Target, an acetyltransferase family protein from Eubacteriales: MKFEIKHFSDLTSSEVYSIARVRANVFILEQNILDEEDLDGIDLDAYHVFLKDEDIIAYCRILKPGAAYKDASIGRVLVAKEHRKKGIAEKMMIEAVKFIFEEMNENSITISAQEYVSRLYESIGFVKIGEVYDEVGIPHIKMTLVK

Starting minibinder: MSIIERIEEALEEARYNGENYRLYVLMLFVLAGVEIDPEAFLSADTPEAMEAIAREALERLREMYARR

Structure prediction before any mutation:
């Protein structure tokens, strides 16, 4: 299973189209997140992580320090509905963390995790900070991972 | 900032800076749920041709938002 990690400037047009489609299907259509809340204007200077089997079946977005938090961050974590519950999200997050620490040479990561998935992130080493809060109508909790 | 404003800003940048911004505009349209022919948009020969395709997609997006 080979995840690709590319800065926006290195994405092919086919990859950009496929990433946009899968994000819209999962976050906007399936989870009823408003499109203007998903479209935060920072995709152009982000790294896009994806697993492709003809179509994109898993995706997340890596943000540089300063984009969302002082730390680097990971968000937009998704697995296509028919591929869920197979450990793909965990493997993808491990690859994203490795990229942040090893290729971006960062020392810490902060995420805003959907609460129901937080145990997955804890198993990778993320630690919860603060209280549960509402983000886009879904309970979230901030979590950090330090190298 | 609204998605329409983001697309308009990115489209203005794509007029002068081309490759990455044109691809970013495509991403924004697809995320917003507006159908756009990616080959036609990306291969448009002039800024005016690119903008004509984008203007048509923007009009559809404005109509979608008017129904919300």
């Amino acid at each position: 299973m080979k995840f690709e990690i590319k800065h926006f400037s290195d994405l092919t047009s086919s990859e950009v189209y496929s990433i946009a489609r899968v994000r819209a299907n999962v976050f906007i259509l399936e989870q009823n997140i408003l499109d203007e809340e998903d479209l935060d204007g920072i995709d152009l200077d982000a790294y896009h992580v994806f697993l492709k089997d003809e179509d994109i079946i898993a995706y997340c977005r890596i943000l540089k320090p300063g984009a969302a938090y002082k730390d680097a961050s990971i968000g937009r974590v998704l697995v296509a509905k028919e591929h869920r519950k197979k450990g793909i999200a965990e493997k993808m997050m491990i690859e994203a963390v490795k990229f942040i620490f090893e290729e971006m040479n960062e020392n810490s990561i902060t995420i805003s995790a959907q609460e129901y998935v937080s145990r997955l992130y804890e198993s990778i080493g993320f630690v919860k900070i603060g209280e549960v809060y509402d983000e886009v109508g879904i309970p979230h909790i901030k979590m950090t991972l330090v190298k | 900032m609204s998605i329409i404003e983001r697309i308009e800003e990115a489209l203005e940048e794509a007029r002068y800076n081309g490759e990455n911004y044109r691809l970013y505009v495509l991403m924004l349209f697809v995320l917003a749920g507006v159908e756009i022919d990616p080959e036609a948009f990306l291969s448009a020969d002039t800024p005016e041709a690119m903008e004509a395709i984008a203007r048509e997609a923007l009009e559809r997006l404005r109509e979608m938002y008017a129904r919300r």

All structures and binding effects described here were computed rather than measured, and may be mistaken.

## Mutant 1: L23S

Next to the running best, here the starting design, the L23S mutant was predicted to bind about equally well. Leu23, in the binder's second helix, had packed against target Phe8, Ser13 and Val16. Serine lost Phe8 but kept Val16 and hydrogen-bonded to Ser13, while binder Leu26 and Met27 gained contacts that may have compensated. Leucine was retained.

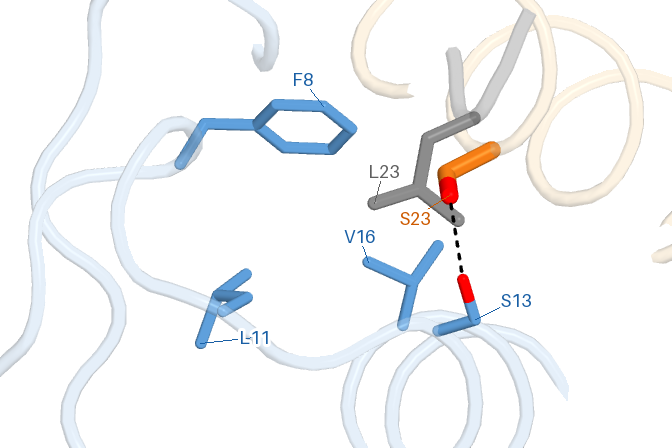
L23S near target Phe8, Leu11, Ser13 and Val16, with the old side chain gray, the new one orange and target residues blue. Each close-up shows one of several predicted models, with close polar atoms joined by dashes; the description keeps to bonds found in a majority of the models.

## Mutant 2: L42K

Predicted affinity after L42K stood far below that of the running best. Leu42, in the binder's third helix, had only grazed target Ser13, and lysine made no lasting contact. The interface did not explain the loss; a charged side chain may have disturbed the binder's own packing.

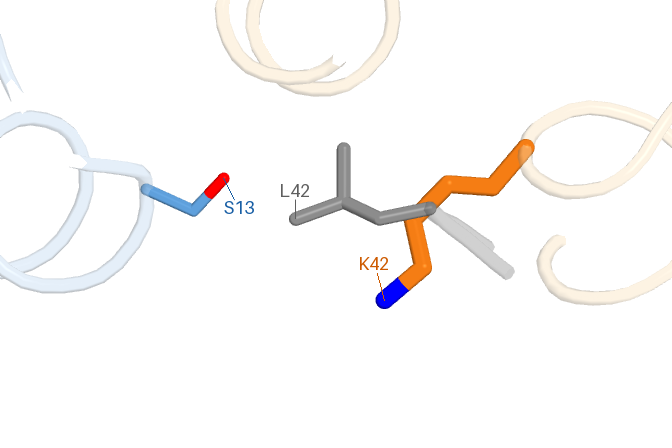
L42K beside target Ser13.

## Mutant 3: Y24I

Introducing Y24I greatly decreased the binder's predicted affinity. Tyr24, in the second helix, had packed against target Phe8 and Leu44 and hydrogen-bonded to the Gly41 backbone. The mutant could not be placed reliably on the target, plausibly because isoleucine lacks the reach, ring and hydroxyl of tyrosine.

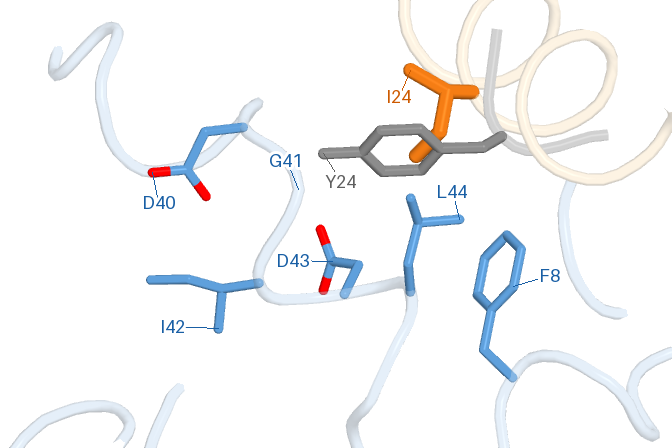
Y24I among target Phe8, Gly41, Asp43 and Leu44.

## Mutant 4: V30A

The computed affinity of the V30A mutant came out far behind that of the running best. Val30, in the binder's second helix, had rested against Tyr17, Ala20 and Arg21 on a target helix. With alanine the binding mode was uncertain, and the lone methyl group may have left this surface poorly covered.

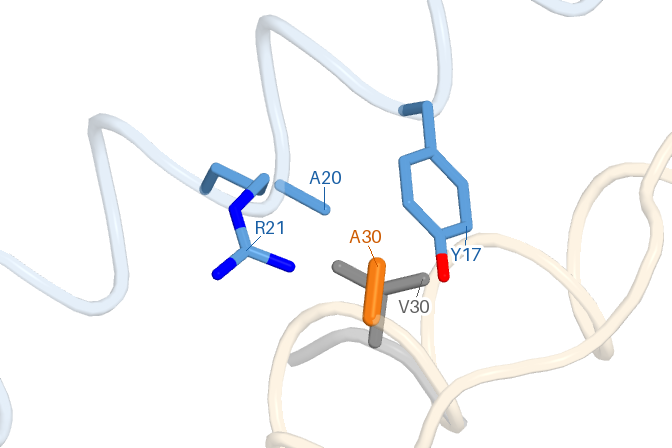
V30A facing target Tyr17, Ala20 and Arg21.

## Mutant 5: L31R and Y65R

Predicted binding was improved in the L31R/Y65R mutant. In the binder's second helix, Leu31 had packed against target Ala20, Arg23 and Leu39; arginine kept Leu39 and formed a salt bridge with Glu37, suiting this acidic loop. In the fourth helix, Tyr65 had packed against and hydrogen-bonded to target Asp35, whereas Arg65 made no persistent contact.

The binder also shifted: its Asn20 gained hydrogen bonds to the target backbone at Phe8 and Leu11, its Glu13 reached target Leu44, and its Ile3 and Arg6 lost contacts. Neither substitution could be credited alone, and both entered the running best.

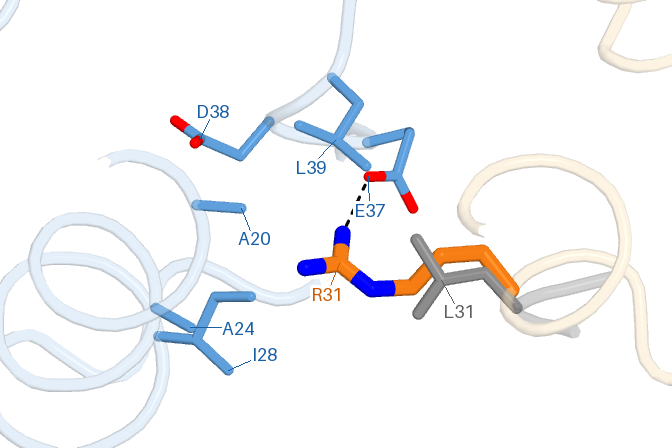
L31R near target Ala20, Glu37 and Leu39, with the old binder superposed on the new pose.

## Mutant 6: E13G

Next to the running best, the E13G mutant was predicted to bind less well. Glu13, in the binder's first helix, had packed against target Leu44, and glycine made no steady contact. Glycine also favors helices poorly, so the cost may have been structural.

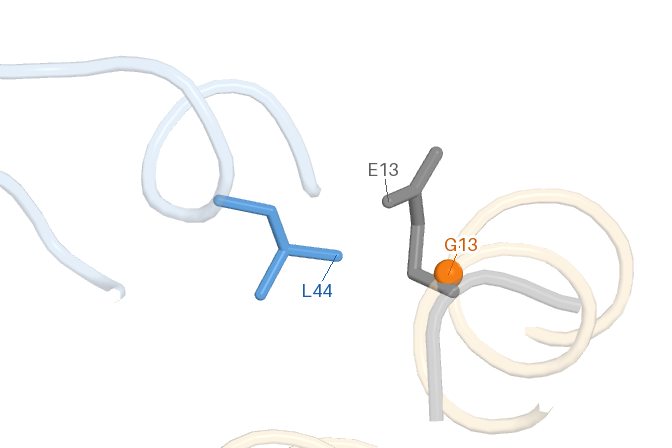
E13G beside target Leu44.

## Mutant 7: N20K

Modelled affinity after N20K stood below that of the running best. Asn20, in the binder's second helix, had packed against target Phe8 and hydrogen-bonded to the backbone of Phe8 and Leu11. Lysine packed against both, but its backbone bonds went to Ser9 and Leu11. A compact amide, able both to donate and to accept hydrogen bonds, may fit this site better than a flexible amine.

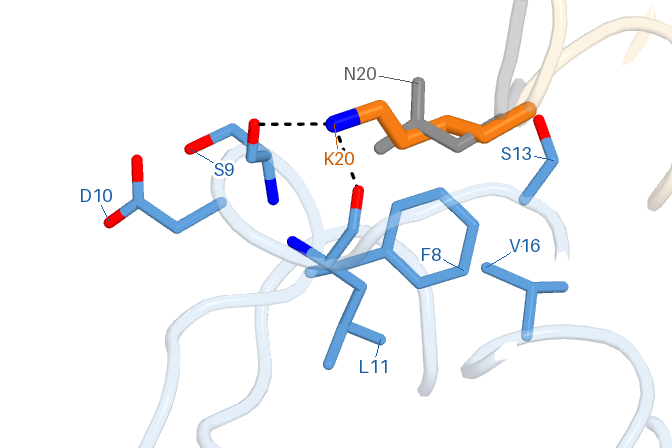
N20K near target Phe8, Ser9 and Leu11.

## Mutant 8: N20Y and R31W

Introducing N20Y and R31W together sharply decreased predicted affinity, and no dependable complex emerged. Bulky aromatics replaced both binder Asn20, with its bonds to the target backbone, and binder Arg31, with its salt bridge to target Glu37. Either substitution, or both, could have been responsible.

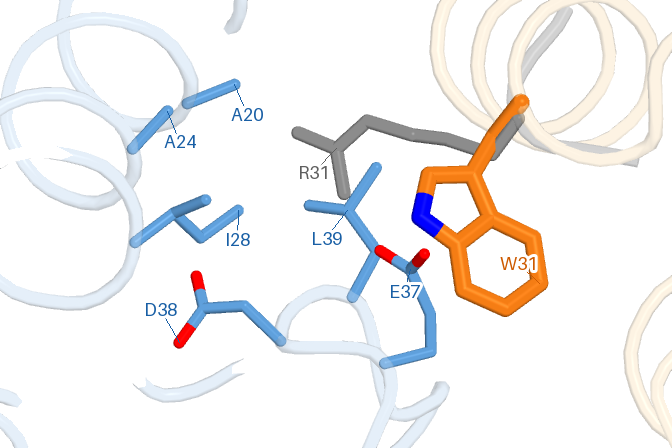
R31W near target Glu37 and Leu39, with the mutant superposed on the earlier pose.

## Mutant 9: A10I

The predicted affinity of the A10I mutant came out about even with that of the running best. Ala10, in the binder's first helix, had scarcely reached target Leu44. Isoleucine packed against it, and binder Arg6 regained a hydrogen bond to the target's Leu39 backbone, but binder Glu13 lost its hold on Leu44. These changes may have cancelled, and the substitution was not kept.

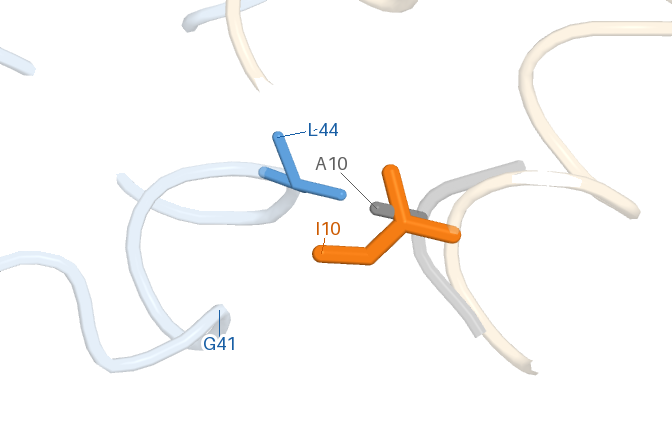
A10I near target Gly41 and Leu44.

## Mutant 10: E19G

Predicted binding was severely impaired in the E19G mutant. Glu19, in the binder's second helix, had only brushed target Ser13, and glycine made no stable contact. The neighboring Asn20 gained packing against target Val16 but lost its hydrogen bond to the Phe8 backbone. Glycine may have loosened the helix that positions Asn20.

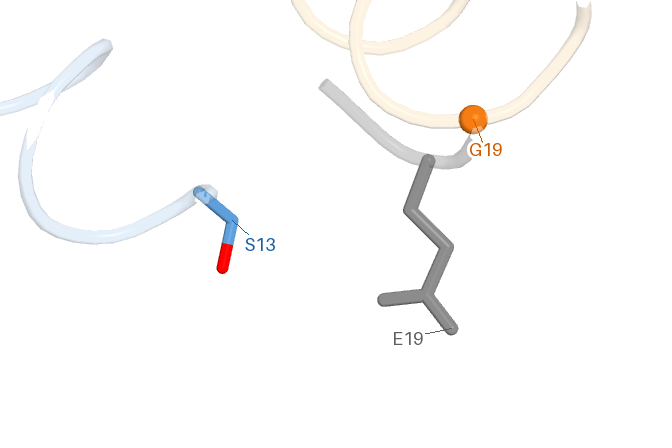
E19G beside target Ser13.

## Mutant 11: L28V

Next to the running best, the L28V mutant was predicted to bind better. Leu28, in the binder's second helix, had packed against target Leu39, which the shorter valine hardly reached. In the first helix, Ile3 gained target Asp40, Arg6 exchanged Asp40 for Gly41 and Ile42, and Glu13 lost target Leu44. The smaller side chain may have let the binder settle differently against this loop, although the contacts gave no clear explanation. L28V was carried forward.

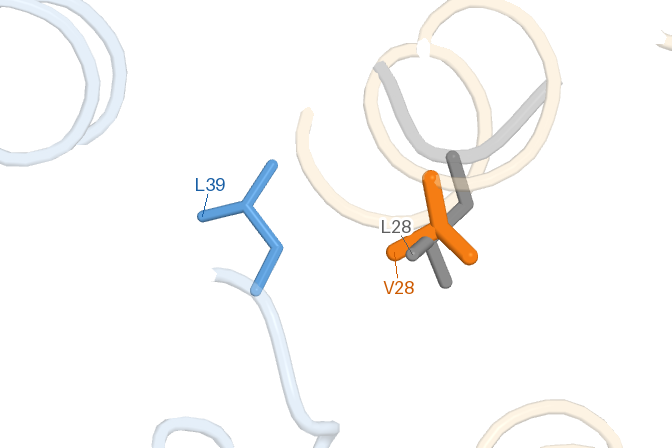
L28V beside target Leu39.

## Mutant 12: E19S

Computed affinity after E19S stood below that of the running best. Serine formed a hydrogen bond to target Ser13, which binder Glu19 had merely skimmed, so the contacts did not account for the decline. Serine, like glycine, supports a helix less well than glutamate, which could explain both results at this position.

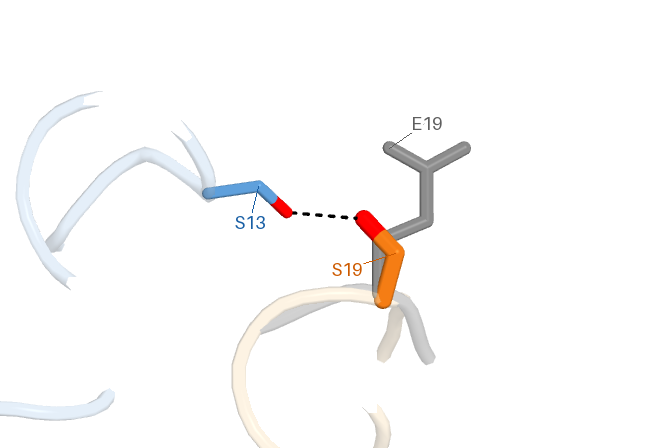
E19S beside target Ser13.

## Mutant 13: N20T

Introducing N20T decreased the binder's predicted affinity. In the running best, Asn20 had hydrogen-bonded to the target backbone at Phe8, Ser9 and Leu11. Threonine instead packed against target Thr12, Ser13 and Val16, and binder Tyr24 lost its contact with Val16. As with lysine, the new contacts apparently could not replace those of the amide.

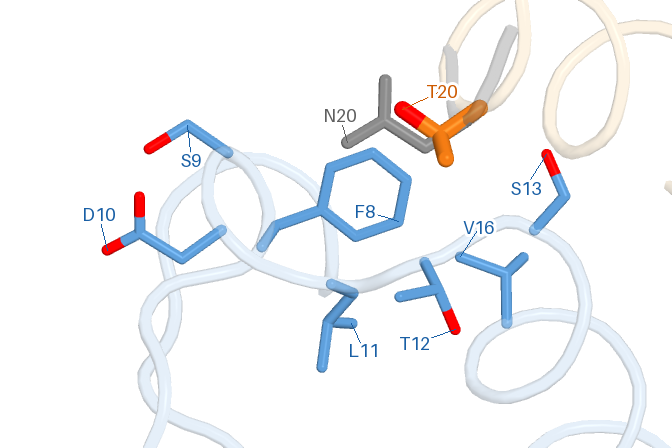
N20T among target Phe8, Ser9, Leu11, Thr12, Ser13 and Val16.

## Mutant 14: R6K and R31L

The modelled affinity of the R6K/R31L mutant came out far behind that of the running best. Arg6, in the binder's first helix, had packed against target Gly41 and Ile42; lysine instead hydrogen-bonded to the backbone of Glu36 and Leu39. Restoring leucine at binder position 31 traded the salt bridge with target Glu37 for packing against Ala20 and Ala24, while keeping Leu39.

The binder shifted, and its Asn20 and Ala10 lost, respectively, the bond to target Phe8 and the packing against target Leu44. The result was consistent with a role for Arg31 but did not isolate it.

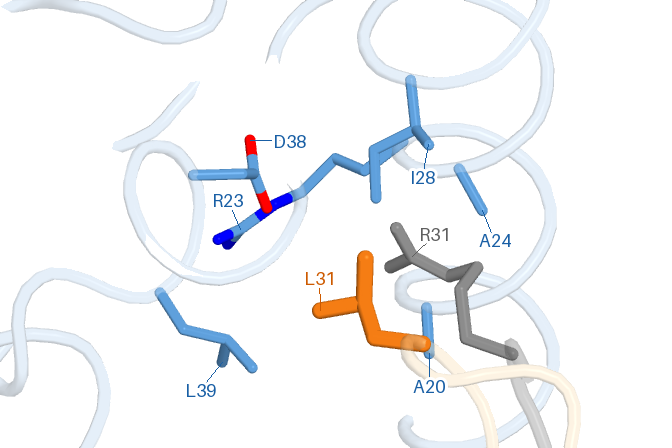
R31L near target Ala20, Ala24 and Leu39, with the old binder superposed on the new pose.

## Mutant 15: N20R and Y21P

Predicted binding was greatly impaired in the N20R/Y21P mutant, whose position on the target was uncertain. Binder Asn20 had bonded to the target backbone, and the adjacent Tyr21 had packed against target Phe8, Ser9 and Leu44. Arginine may have been too long and proline may have distorted the second helix, but their effects could not be separated.

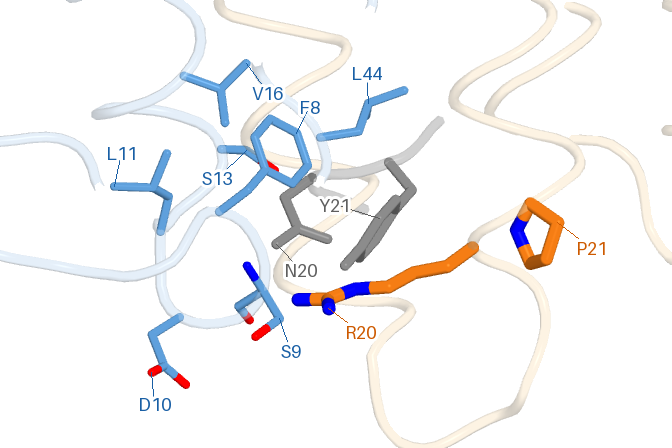
N20R and Y21P near target Phe8, Ser9, Leu11 and Leu44, with the mutant superposed on the earlier pose.

## Mutant 16: Y24M

Next to the running best, the Y24M mutant was predicted to bind far worse. Binder Tyr24 had by now packed against target Phe8, Val16, Leu39, Gly41, Asp43 and Leu44, and hydrogen-bonded to Asp43 and the backbone of Asp40 and Gly41. Methionine, like isoleucine, yielded no reliable binding mode, suggesting that hydrophobicity alone could not replace a ring bearing a hydroxyl.

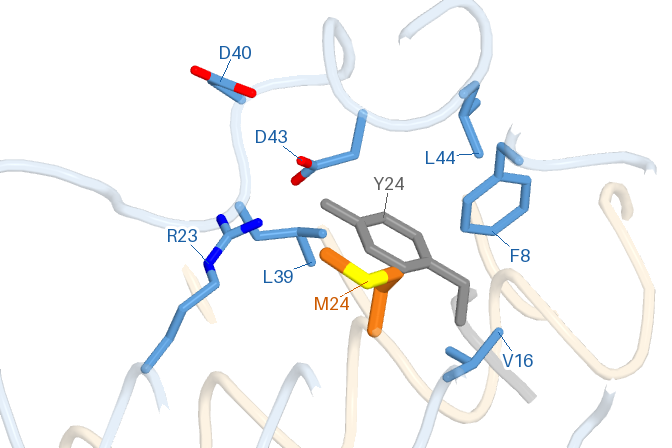
Y24M among target Phe8, Val16, Leu39, Asp40, Asp43 and Leu44.

## Mutant 17: A10M

Predicted affinity after A10M stood above that of the running best. Binder Ala10 had packed only against target Leu44, whereas methionine reached Gly41 as well. Binder Glu13, Met27 and Val28 gained contacts with target Leu44, Tyr17 and Leu39, respectively, while binder Ile3 and Arg6 lost contacts with the target loop. A long, flexible side chain may suit this surface better than branched isoleucine, although that was tested in an earlier design. A10M was carried forward.

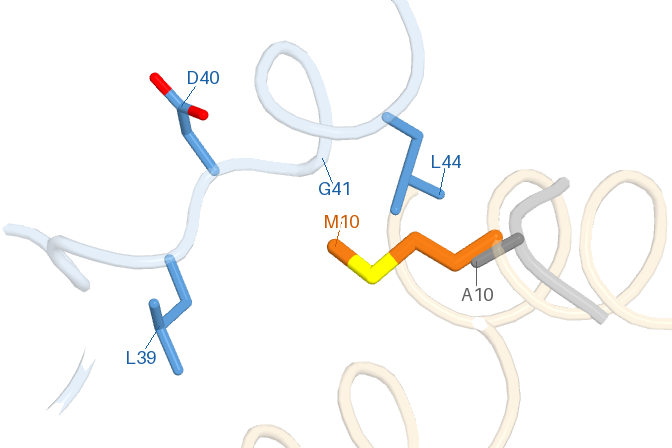
A10M near target Gly41 and Leu44, with the old binder superposed on the new pose.

## Mutant 18: E13A

Introducing E13A left predicted affinity essentially unchanged. Binder Glu13 had packed against target Leu44, which alanine only just reached. Neither that packing nor the charge therefore seemed important, and the earlier loss with glycine more likely reflected a less stable helix. Glutamate was retained.

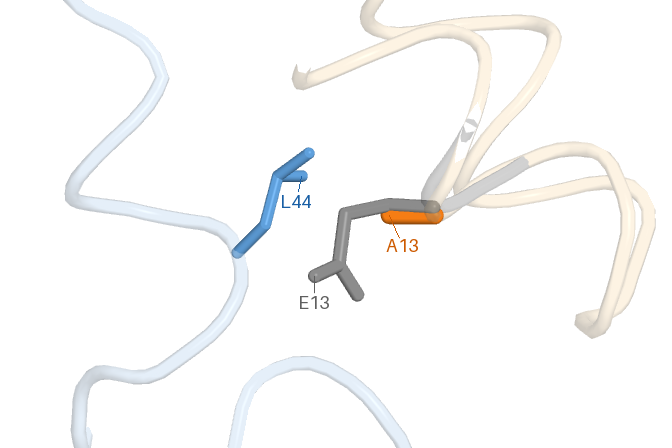
E13A beside target Leu44.

## Final design and target preferences

The best design, mutant 17, carried A10M, L28V, L31R and Y65R. It had a confidently modelled interface and was predicted to bind far better than the starting design.

Final sequence: MSIIERIEEMLEEARYNGENYRLYVLMVFVRAGVEIDPEAFLSADTPEAMEAIAREALERLREMRARR

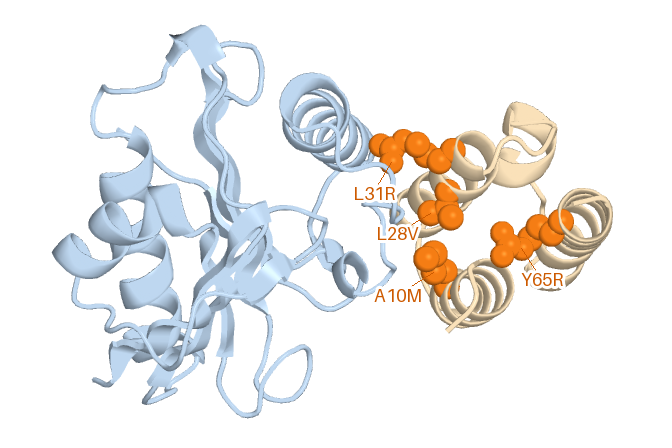
The final complex, with the target pale blue, the binder pale orange and side chains that differ from the start as orange spheres.

The predictions favored an interface carried by the binder's second helix. Tyrosine at position 24 packed among target Phe8, Val16, Leu39 and Leu44 and hydrogen-bonded to the Asp40–Asp43 stretch, and asparagine at position 20 bonded to the target backbone at Phe8 and Leu11. Around them, binder Tyr21, Leu23 and Met27 covered target Phe8, Val16 and their neighbors, although position 23 had tolerated serine. The models also favored methionine at binder position 10 against target Gly41 and Leu44, and valine over leucine at position 28 beside target Leu39. Arginine at position 31 complemented target Glu37, but was never tested alone.

The predictions disfavored aliphatic replacements for binder Tyr24, lysine or threonine for Asn20 and, in the starting design, shortening Val30 to alanine. They also argued against glycine at binder position 13, glycine or serine at 19, and lysine at 42, where residues with little direct contact may support the fold that presents the interface.